The target is a cupin domain-containing protein from Nocardia, and the sequence used here may represent a single domain of it. Its binding site centres on a β-strand with an edge available for backbone pairing, together with the loops nearby.

Target sequence: MSDIRRIVTGHDRSGRAIFVADGKAQSQLTRGVETTNLWLHRGAPDNSGEYADPVTAAVPLEPPVGGTVLRIVDFPPTDDGSSPDMHRTASLDYAYVIEGEIYAVLDDDSTVMHTGDVLIQRGTNHGWVNRSDRPCRVLFVLLDAEPVSPAT

The starting design, a minibinder of 90 residues: REFDIELEEGEYEWKDEEEEIYVFYDPEDNQLIVEYLKDEQRSTVNADAPIYEILDYDGEPLLRLEIDRDDDGSFSLDLELDLDGEYPPN

Predicted structure:
Amino acid sequence: MSDIRRIVTGHDRSGRAIFVADGKAQSQLTRGVETTNLWLHRGAPDNSGEYADPVTAAVPLEPPVGGTVLRIVDFPPTDDGSSPDMHRTASLDYAYVIEGEIYAVLDDDSTVMHTGDVLIQRGTNHGWVNRSDRPCRVLFVLLDAEPVSPAT
Amino acid sequence: REFDIELEEGEYEWKDEEEEIYVFYDPEDNQLIVEYLKDEQRSTVNADAPIYEILDYDGEPLLRLEIDRDDDGSFSLDLELDLDGEYPPN
Repeated sequence: MSDIRRIVTGHDRSGRAIFVADGKAQSQLTRGVETTNLWLHRGAPDNSGEYADPVTAAVPLEPPVGGTVLRIVDFPPTDDGSSPDMHRTASLDYAYVIEGEIYAVLDDDSTVMHTGDVLIQRGTNHGWVNRSDRPCRVLFVLLDAEPVSPAT
Repeated sequence: REFDIELEEGEYEWKDEEEEIYVFYDPEDNQLIVEYLKDEQRSTVNADAPIYEILDYDGEPLLRLEIDRDDDGSFSLDLELDLDGEYPPN
């Protein structure tokens, strides 16, 4: 997969628009899955402050309280027949397939997504399986949400 | 475990072969690359960041890298790894 360039805008001392960061994004690779965290914020964003990169330190899986996290994940082909790690987060997630294909897996059903497809994850228990022979790149935005209530 | 790592000017690699830990400086992209092969873990970090962490579910460090870059381009790095930690899913 290609490198991810992250460009961030901000303001100079006179309040004029400038570019405050432009470079190769940081990433982590864990057991073949590469995660590139691009931005996050807690609560309502404050665009008036001095630039501080929010993703240079610990970036949790879930978004900050009342906030969002933006990341790109590269899923490798699954060549060992293993099942996906099923999980849920107290979030509303937008997933957009940048390149490739991947299965979105729920408790009793799954569907394949291709380049350009969008999935809305409403706090459901889920996993991801790349059954193709190439990496799949997915853009995620997670919005903090109330946890899903137990079934009645 | 903690590792005190020094990269002098012109040195681009440090390793601990017994623990299978590798640290590399990529001057083209200005990044530090930290590999811990026992956990199939690699982190690619901006070399000018003061710190980088990966946390477990309890908020404790699985990986913590403190970066001190001198004016001559040398690095003093403090790398902490939880050798028994479990990395969260994506």

All structures here are computed, and every verdict on binding rests on calculated interface scores, not on experiment.

In the starting model, the binder's fifth strand runs alongside the target strand, with binder E40, R42 and T44 making backbone hydrogen bonds to target R31, L29 and S27, respectively. Binder D29 and Q31 meet target K24, the binder's sixth strand lies against target Q28 and A58, and its C-terminal tail reaches target H87. Each trial mutates the working design, meaning the best design so far, which is initially this one.

Trial 1 makes the mutations V45->Q + A49->S. Binder V45, on the pairing strand, only grazes target Q26, while A49, in the following loop, makes marginal contact with target Q26 and T56. The variant is inferior by the score and is set aside. Q45 now rests against target Q26, and S49 stays as peripheral as the alanine. Binder T44 gains hydrogen bonding to target S27, but binder N46 loses its packing with Q26, and binder Y52 and Y87 lose hydrogen bonds to target Q28 and R31. The longer glutamine may win its contact at its neighbours' expense.

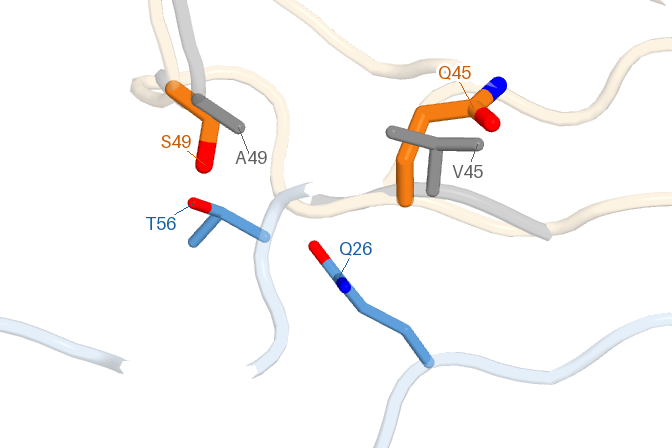
Binder mutations V45->Q + A49->S, with old side chains in gray, new ones in orange, and target Q26 and T56 in blue. Dashes in these pictures mark polar contacts in a single prediction; the description keeps to bonds found in a majority of the models.

Trial 2 tests R42->Y + Y52->A. Binder R42 both pairs with and lies against target L29, and Y52, on the sixth strand, hydrogen-bonds to target Q28. Together the mutations are predicted to diminish binding greatly. The variant cannot be placed reliably on the target, so its contacts are unknown. Either a rigid ring in place of flexible arginine or the removal of the tyrosine could be responsible.

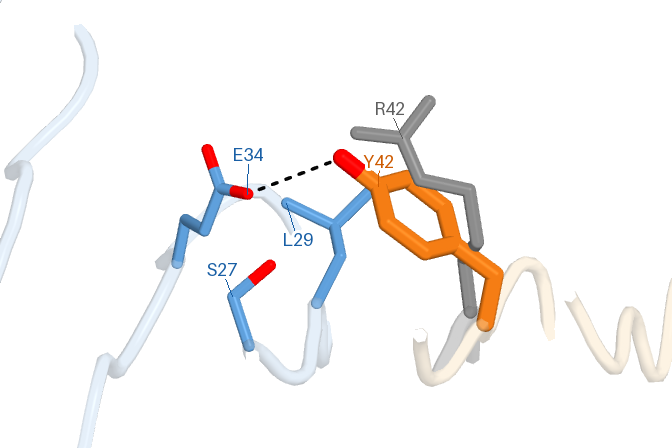
Binder mutation R42->Y with target S27, L29 and E34.

Trial 3 introduces I51->D on the sixth strand, where the isoleucine just brushes target T56 and A57. By the score the result is far inferior, and no dependable binding mode emerges. Such light contacts do not explain so large a loss. One possibility is that aspartate, charged and a poor strand former, unsettles the binder's own sheet.

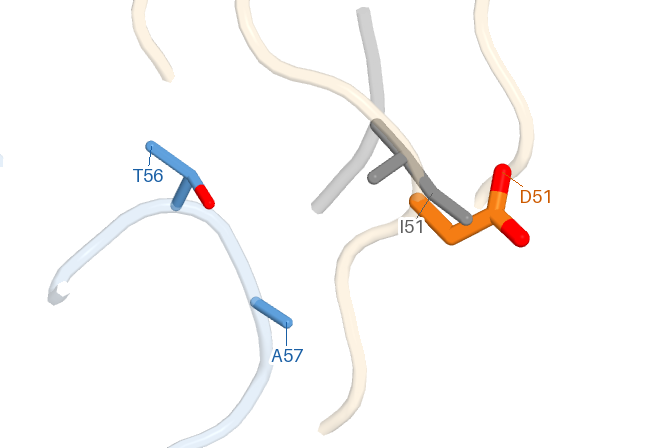
Binder mutation I51->D beside target T56 and A57.

Trial 4 combines Q31->D + N90->Y. On the binder's fourth strand, Q31 packs and hydrogen-bonds with target K24. The terminal N90 touches target V33, hydrogen-bonds to T35 and makes a backbone hydrogen bond to H87. Predicted binding is sharply diminished, and the binder's position becomes uncertain. Aspartate may be too short to reproduce the glutamine's contacts, or tyrosine too bulky for the tail's surroundings.

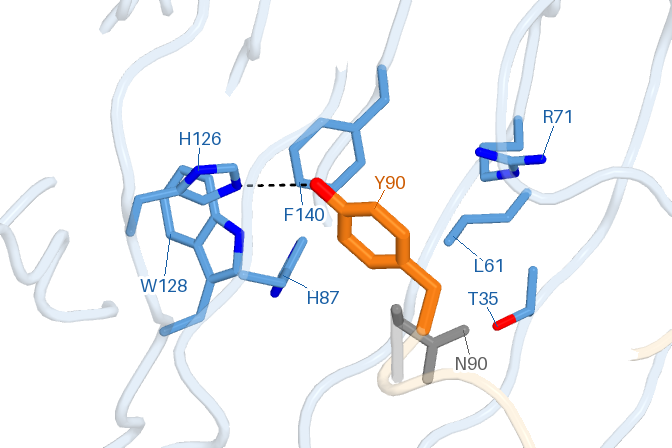
Binder mutation N90->Y among target residues including T35, R71, H87 and W128.

In trial 5 the mutations are D29->Y + R42->E. Binder D29, in a loop, forms a salt bridge with target K24 but also sits near the like-charged target D3, while binder R42 lies across from target L29. This variant is far inferior by the score and yields no trustworthy complex. Any relief of repulsion at D3 is presumably outweighed by losing the salt bridge, reversing the charge at position 42, or both.

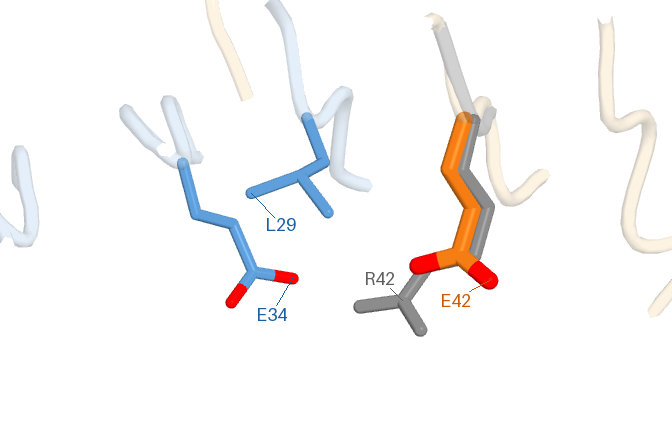
Binder mutation R42->E, laid onto the working design's pose, with target L29 and E34.

Trial 6 places adjacent leucines on the pairing strand, V45->L + N46->L. The valine skims target Q26, whereas the asparagine packs against it and makes a backbone hydrogen bond to it. The pair is predicted to diminish binding severely, leaving the docking unresolved. Leucine retains the backbone groups, so the cause may be extra nonpolar bulk beside a polar stretch of the target.

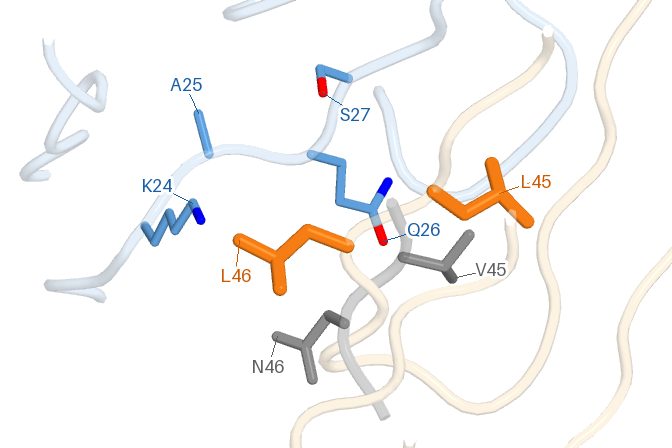
Binder mutations V45->L + N46->L, superimposed on the working design's pose, with target K24 through S27.

Trial 7 replaces acidic residues through D39->Q + E53->M. Binder D39, in the loop before the pairing strand, is at the fringe of target R31, and E53, on the sixth strand, rests on target A58. The score marks the variant as far inferior, and the starting sequence remains the working design. With no reliable placement to inspect, weaker attraction to R31 is only a tentative explanation.

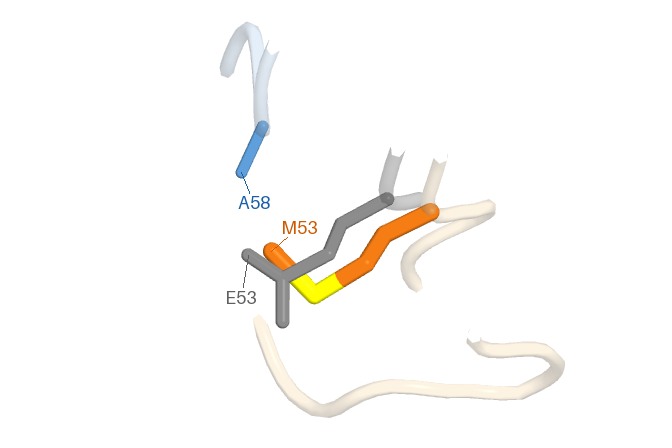
Binder mutation E53->M, overlaid on the working design's pose, next to target A58.

Trial 8 makes Q41->M on the pairing strand, where the glutamine hydrogen-bonds to target T30. This mutation is predicted to boost binding, and it enters the working design. Methionine packs against T30, probably exploiting the threonine's methyl group. Nearby, binder Y36 and S43 replace Y52 as hydrogen-bond partners of target Q28, and binder Y87 loses its packing with T30, so the benefit may partly reflect local rearrangement.

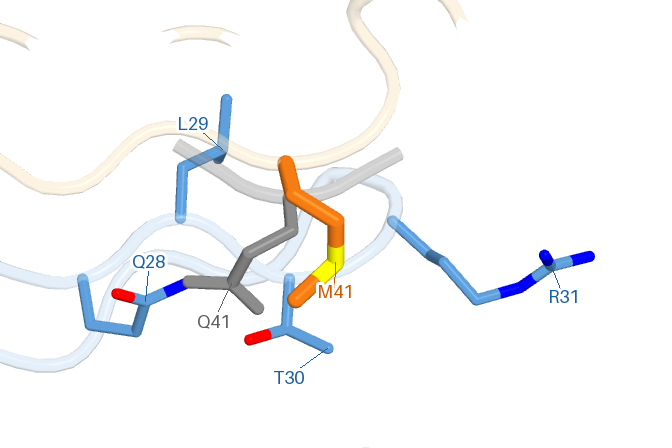
Binder mutation Q41->M alongside target Q28 through R31.

Trial 9 alters the same strand with S43->L + T44->V. The serine hydrogen-bonds to target Q28, and the threonine pairs through its backbone with target S27. The variant is superior by the score, and both mutations are carried forward. L43 lies against Q28, and V44 preserves the pairing. Binder I54 and Y87 gain packing with target T30, as does binder Y57 with target L61, although binder Y36 loses its bond to Q28 and binder E40 its packing with R31. Leucine may cover the aliphatic part of Q28 while valine supports the strand conformation, but their contributions cannot be separated.

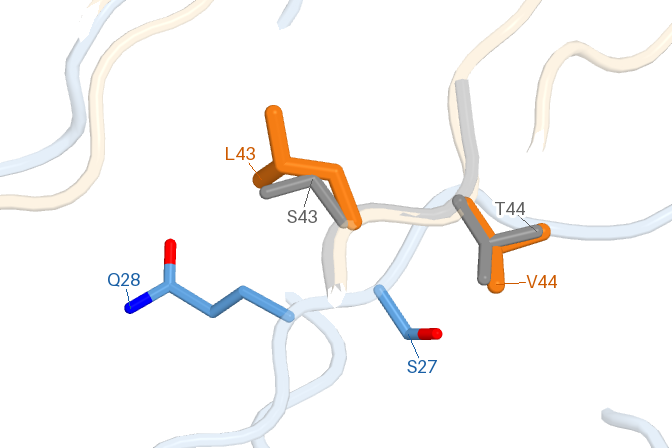
Binder mutations S43->L + T44->V opposite target S27 and Q28.

Trial 10 applies R42->E + L43->F. In the working design, binder R42 forms a salt bridge with target E34 in addition to its contacts with L29, and L43 leans on target Q28. Binding is predicted to be greatly diminished. E42 keeps the L29 contacts and F43 spans target Q28 and T30, but the salt bridge disappears and binder I54 leaves T30. Glutamate near E34 is plausibly repulsive, which would also fit trial 5, and the phenyl ring may crowd out I54.

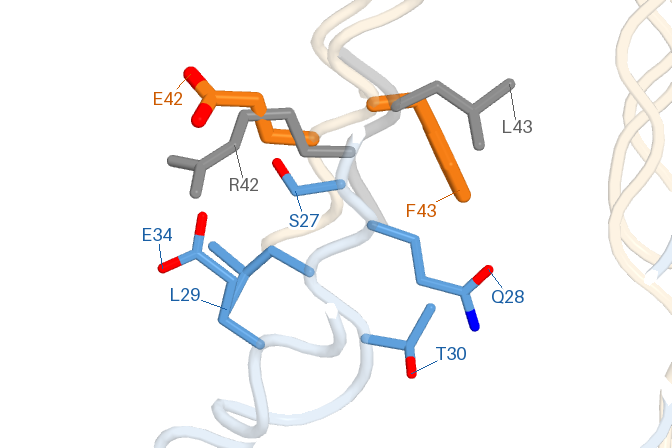
Binder mutations R42->E + L43->F with target S27 through T30 and E34.

Trial 11 examines L43->R + P89->R. The leucine contacts target Q28, and the proline, in the binder's tail, scarcely reaches target D85. Far inferior by the score, the variant has no well-defined position on the target. A long, charged side chain may fit poorly at position 43, and removing proline may loosen the tail.

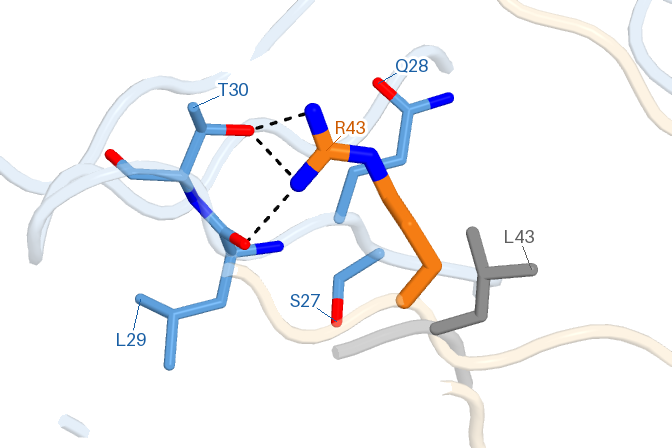
Binder mutation L43->R facing target S27 through T30.

Trial 12 pairs L43->M + Y52->R. Binder L43 packs with target Q28, while Y52 at this stage lies against target Q26 and again hydrogen-bonds to Q28. The combination is expected to diminish binding substantially. M43 makes only glancing contact with target S27 and Q28, and R52 hydrogen-bonds instead to the backbone of target V55 and A57. Both positions thus loosen their hold on Q28, a loss the new bonds apparently do not repay.

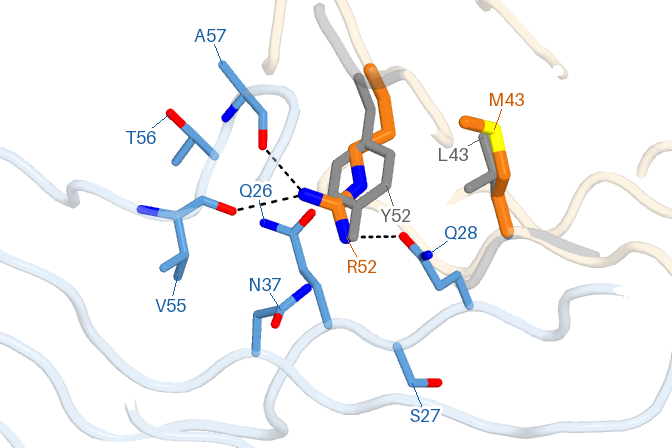
Binder mutations L43->M + Y52->R with target residues including Q26, Q28, V55 and A57.

Trial 13 makes Y57->M in a binder loop, where the tyrosine sits against target L61 and H87. The score is essentially unchanged, and the working design keeps tyrosine. Methionine finds no consistent partner, and some contacts along the target strand lapse, including the backbone pairing of binder E40 with R31. The tail may compensate, since binder P89 settles against target L61 and H87 and binder N90 gains a backbone hydrogen bond to H87.

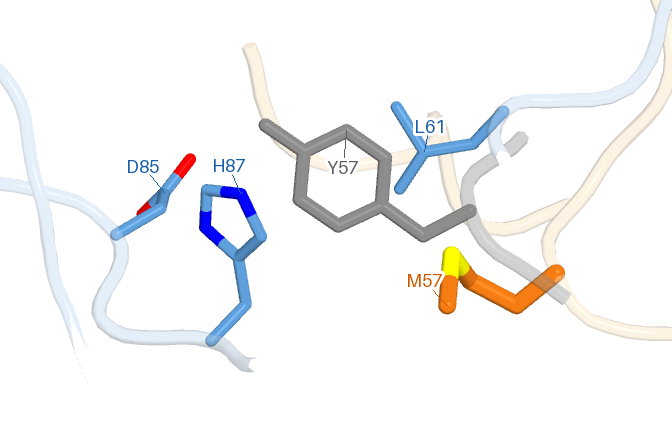
Binder mutation Y57->M near target L61, D85 and H87.

Trial 14 tests M41->Q + N90->E. Binder M41, which reverts to its starting identity, rests on target T30, and N90 by now only grazes target R31, S83 and D85. The pair is predicted to boost binding, and the variant becomes the working design. The binder shifts on the target, and Q41 both packs and hydrogen-bonds with T30. E90 forms a salt bridge with target R71, packs against R71, F140 and L142, and makes backbone hydrogen bonds to target H87, H126 and W128. Binder D39 also gains a salt bridge to target R31, while binder I54 loses its packing with Q28 and T30. Anchoring an acidic tail in an arginine-bearing pocket is the likelier source of the gain, given that methionine was favoured at position 41 in trial 8, but N90->E is not tested alone.

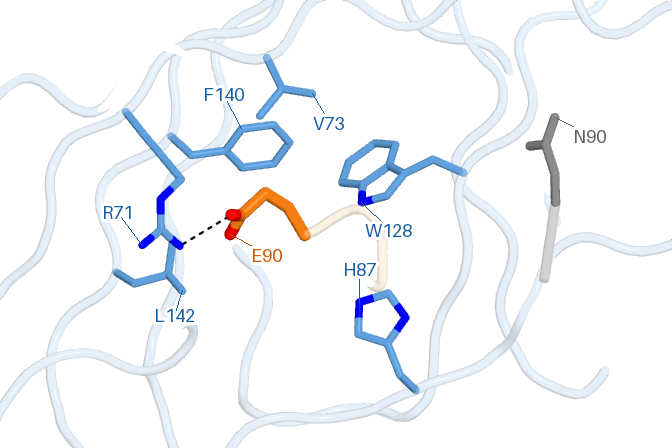
Binder mutation N90->E, with the previous binder laid onto the new pose, among target R71, V73, H87, W128, F140 and L142.

Trial 15 introduces L55->I + D82->S. Binder L55, on the sixth strand, packs against target A58 and pairs with the backbone of target V59 and L61, while D82, on the eighth strand, lightly touches target R31. The variant is inferior by the score and is not kept. I55 retains the leucine's contacts and adds target P60, whereas S82 has no persistent contact. Despite some new packing elsewhere, binder I51, Y87 and P88 lose their packing with target A57, R31 and L61, respectively. The β-branched isoleucine may displace its neighbours, or removing a negative charge may weaken attraction to R31.

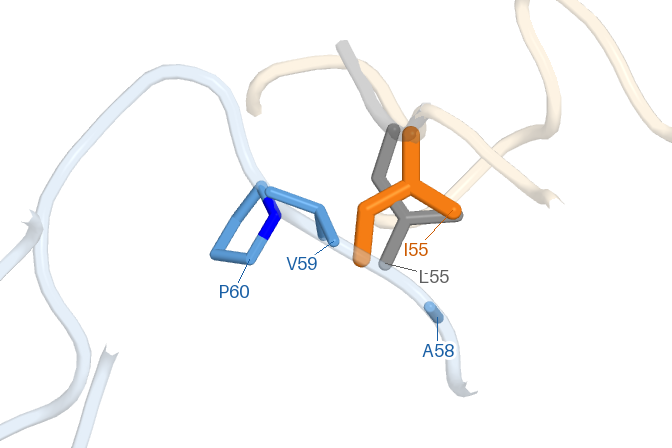
Binder mutation L55->I against target A58, V59 and P60.

The best design overall is therefore that of trial 14. It differs from the start by S43->L + T44->V + N90->E, is far superior to it by the score, and has a confidently predicted interface.

Final sequence: REFDIELEEGEYEWKDEEEEIYVFYDPEDNQLIVEYLKDEQRLVVNADAPIYEILDYDGEPLLRLEIDRDDDGSFSLDLELDLDGEYPPE

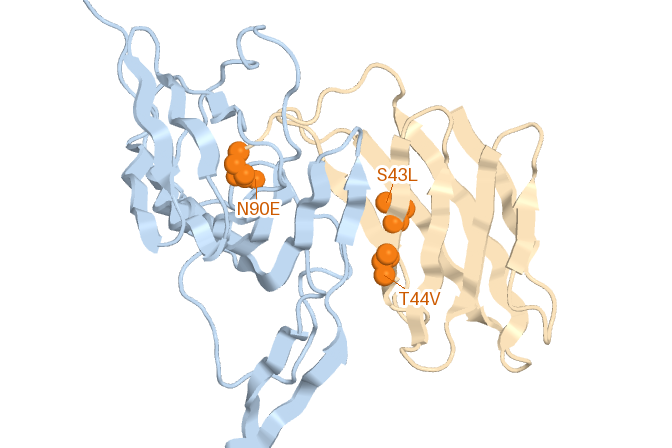
The whole final complex, with the target in pale blue, the binder in pale orange, and side chains that differ from the start as orange spheres.

Against this target, the predictions favour a binder built on backbone pairing, with positions 40, 42 and 44 joining target R31, L29 and S27, and positions 53 and 55 joining the target loop at V59 and L61. On the pairing strand, they favour leucine at 43 against target Q28 in company with valine at 44, arginine at 42 near target L29 and E34, and either glutamine or methionine at 41 against target T30. Binder Y52 supplies a ring and a hydroxyl for target Q26 and Q28. Acidic binder residues meet the target's basic ones, with D29 at K24, D39 at R31, and a terminal glutamate in the pocket containing R71.

The predictions disfavour aspartate in place of the binder's hydrophobic I51, even though that residue initially has little contact with the target. They also argue against glutamate or tyrosine at 42, phenylalanine, arginine or methionine at 43, larger side chains at 45 and 46, tyrosine at 90, and replacing Y52 or the partners of target K24. These further cautions come from paired mutations, so each is less certain for any single position.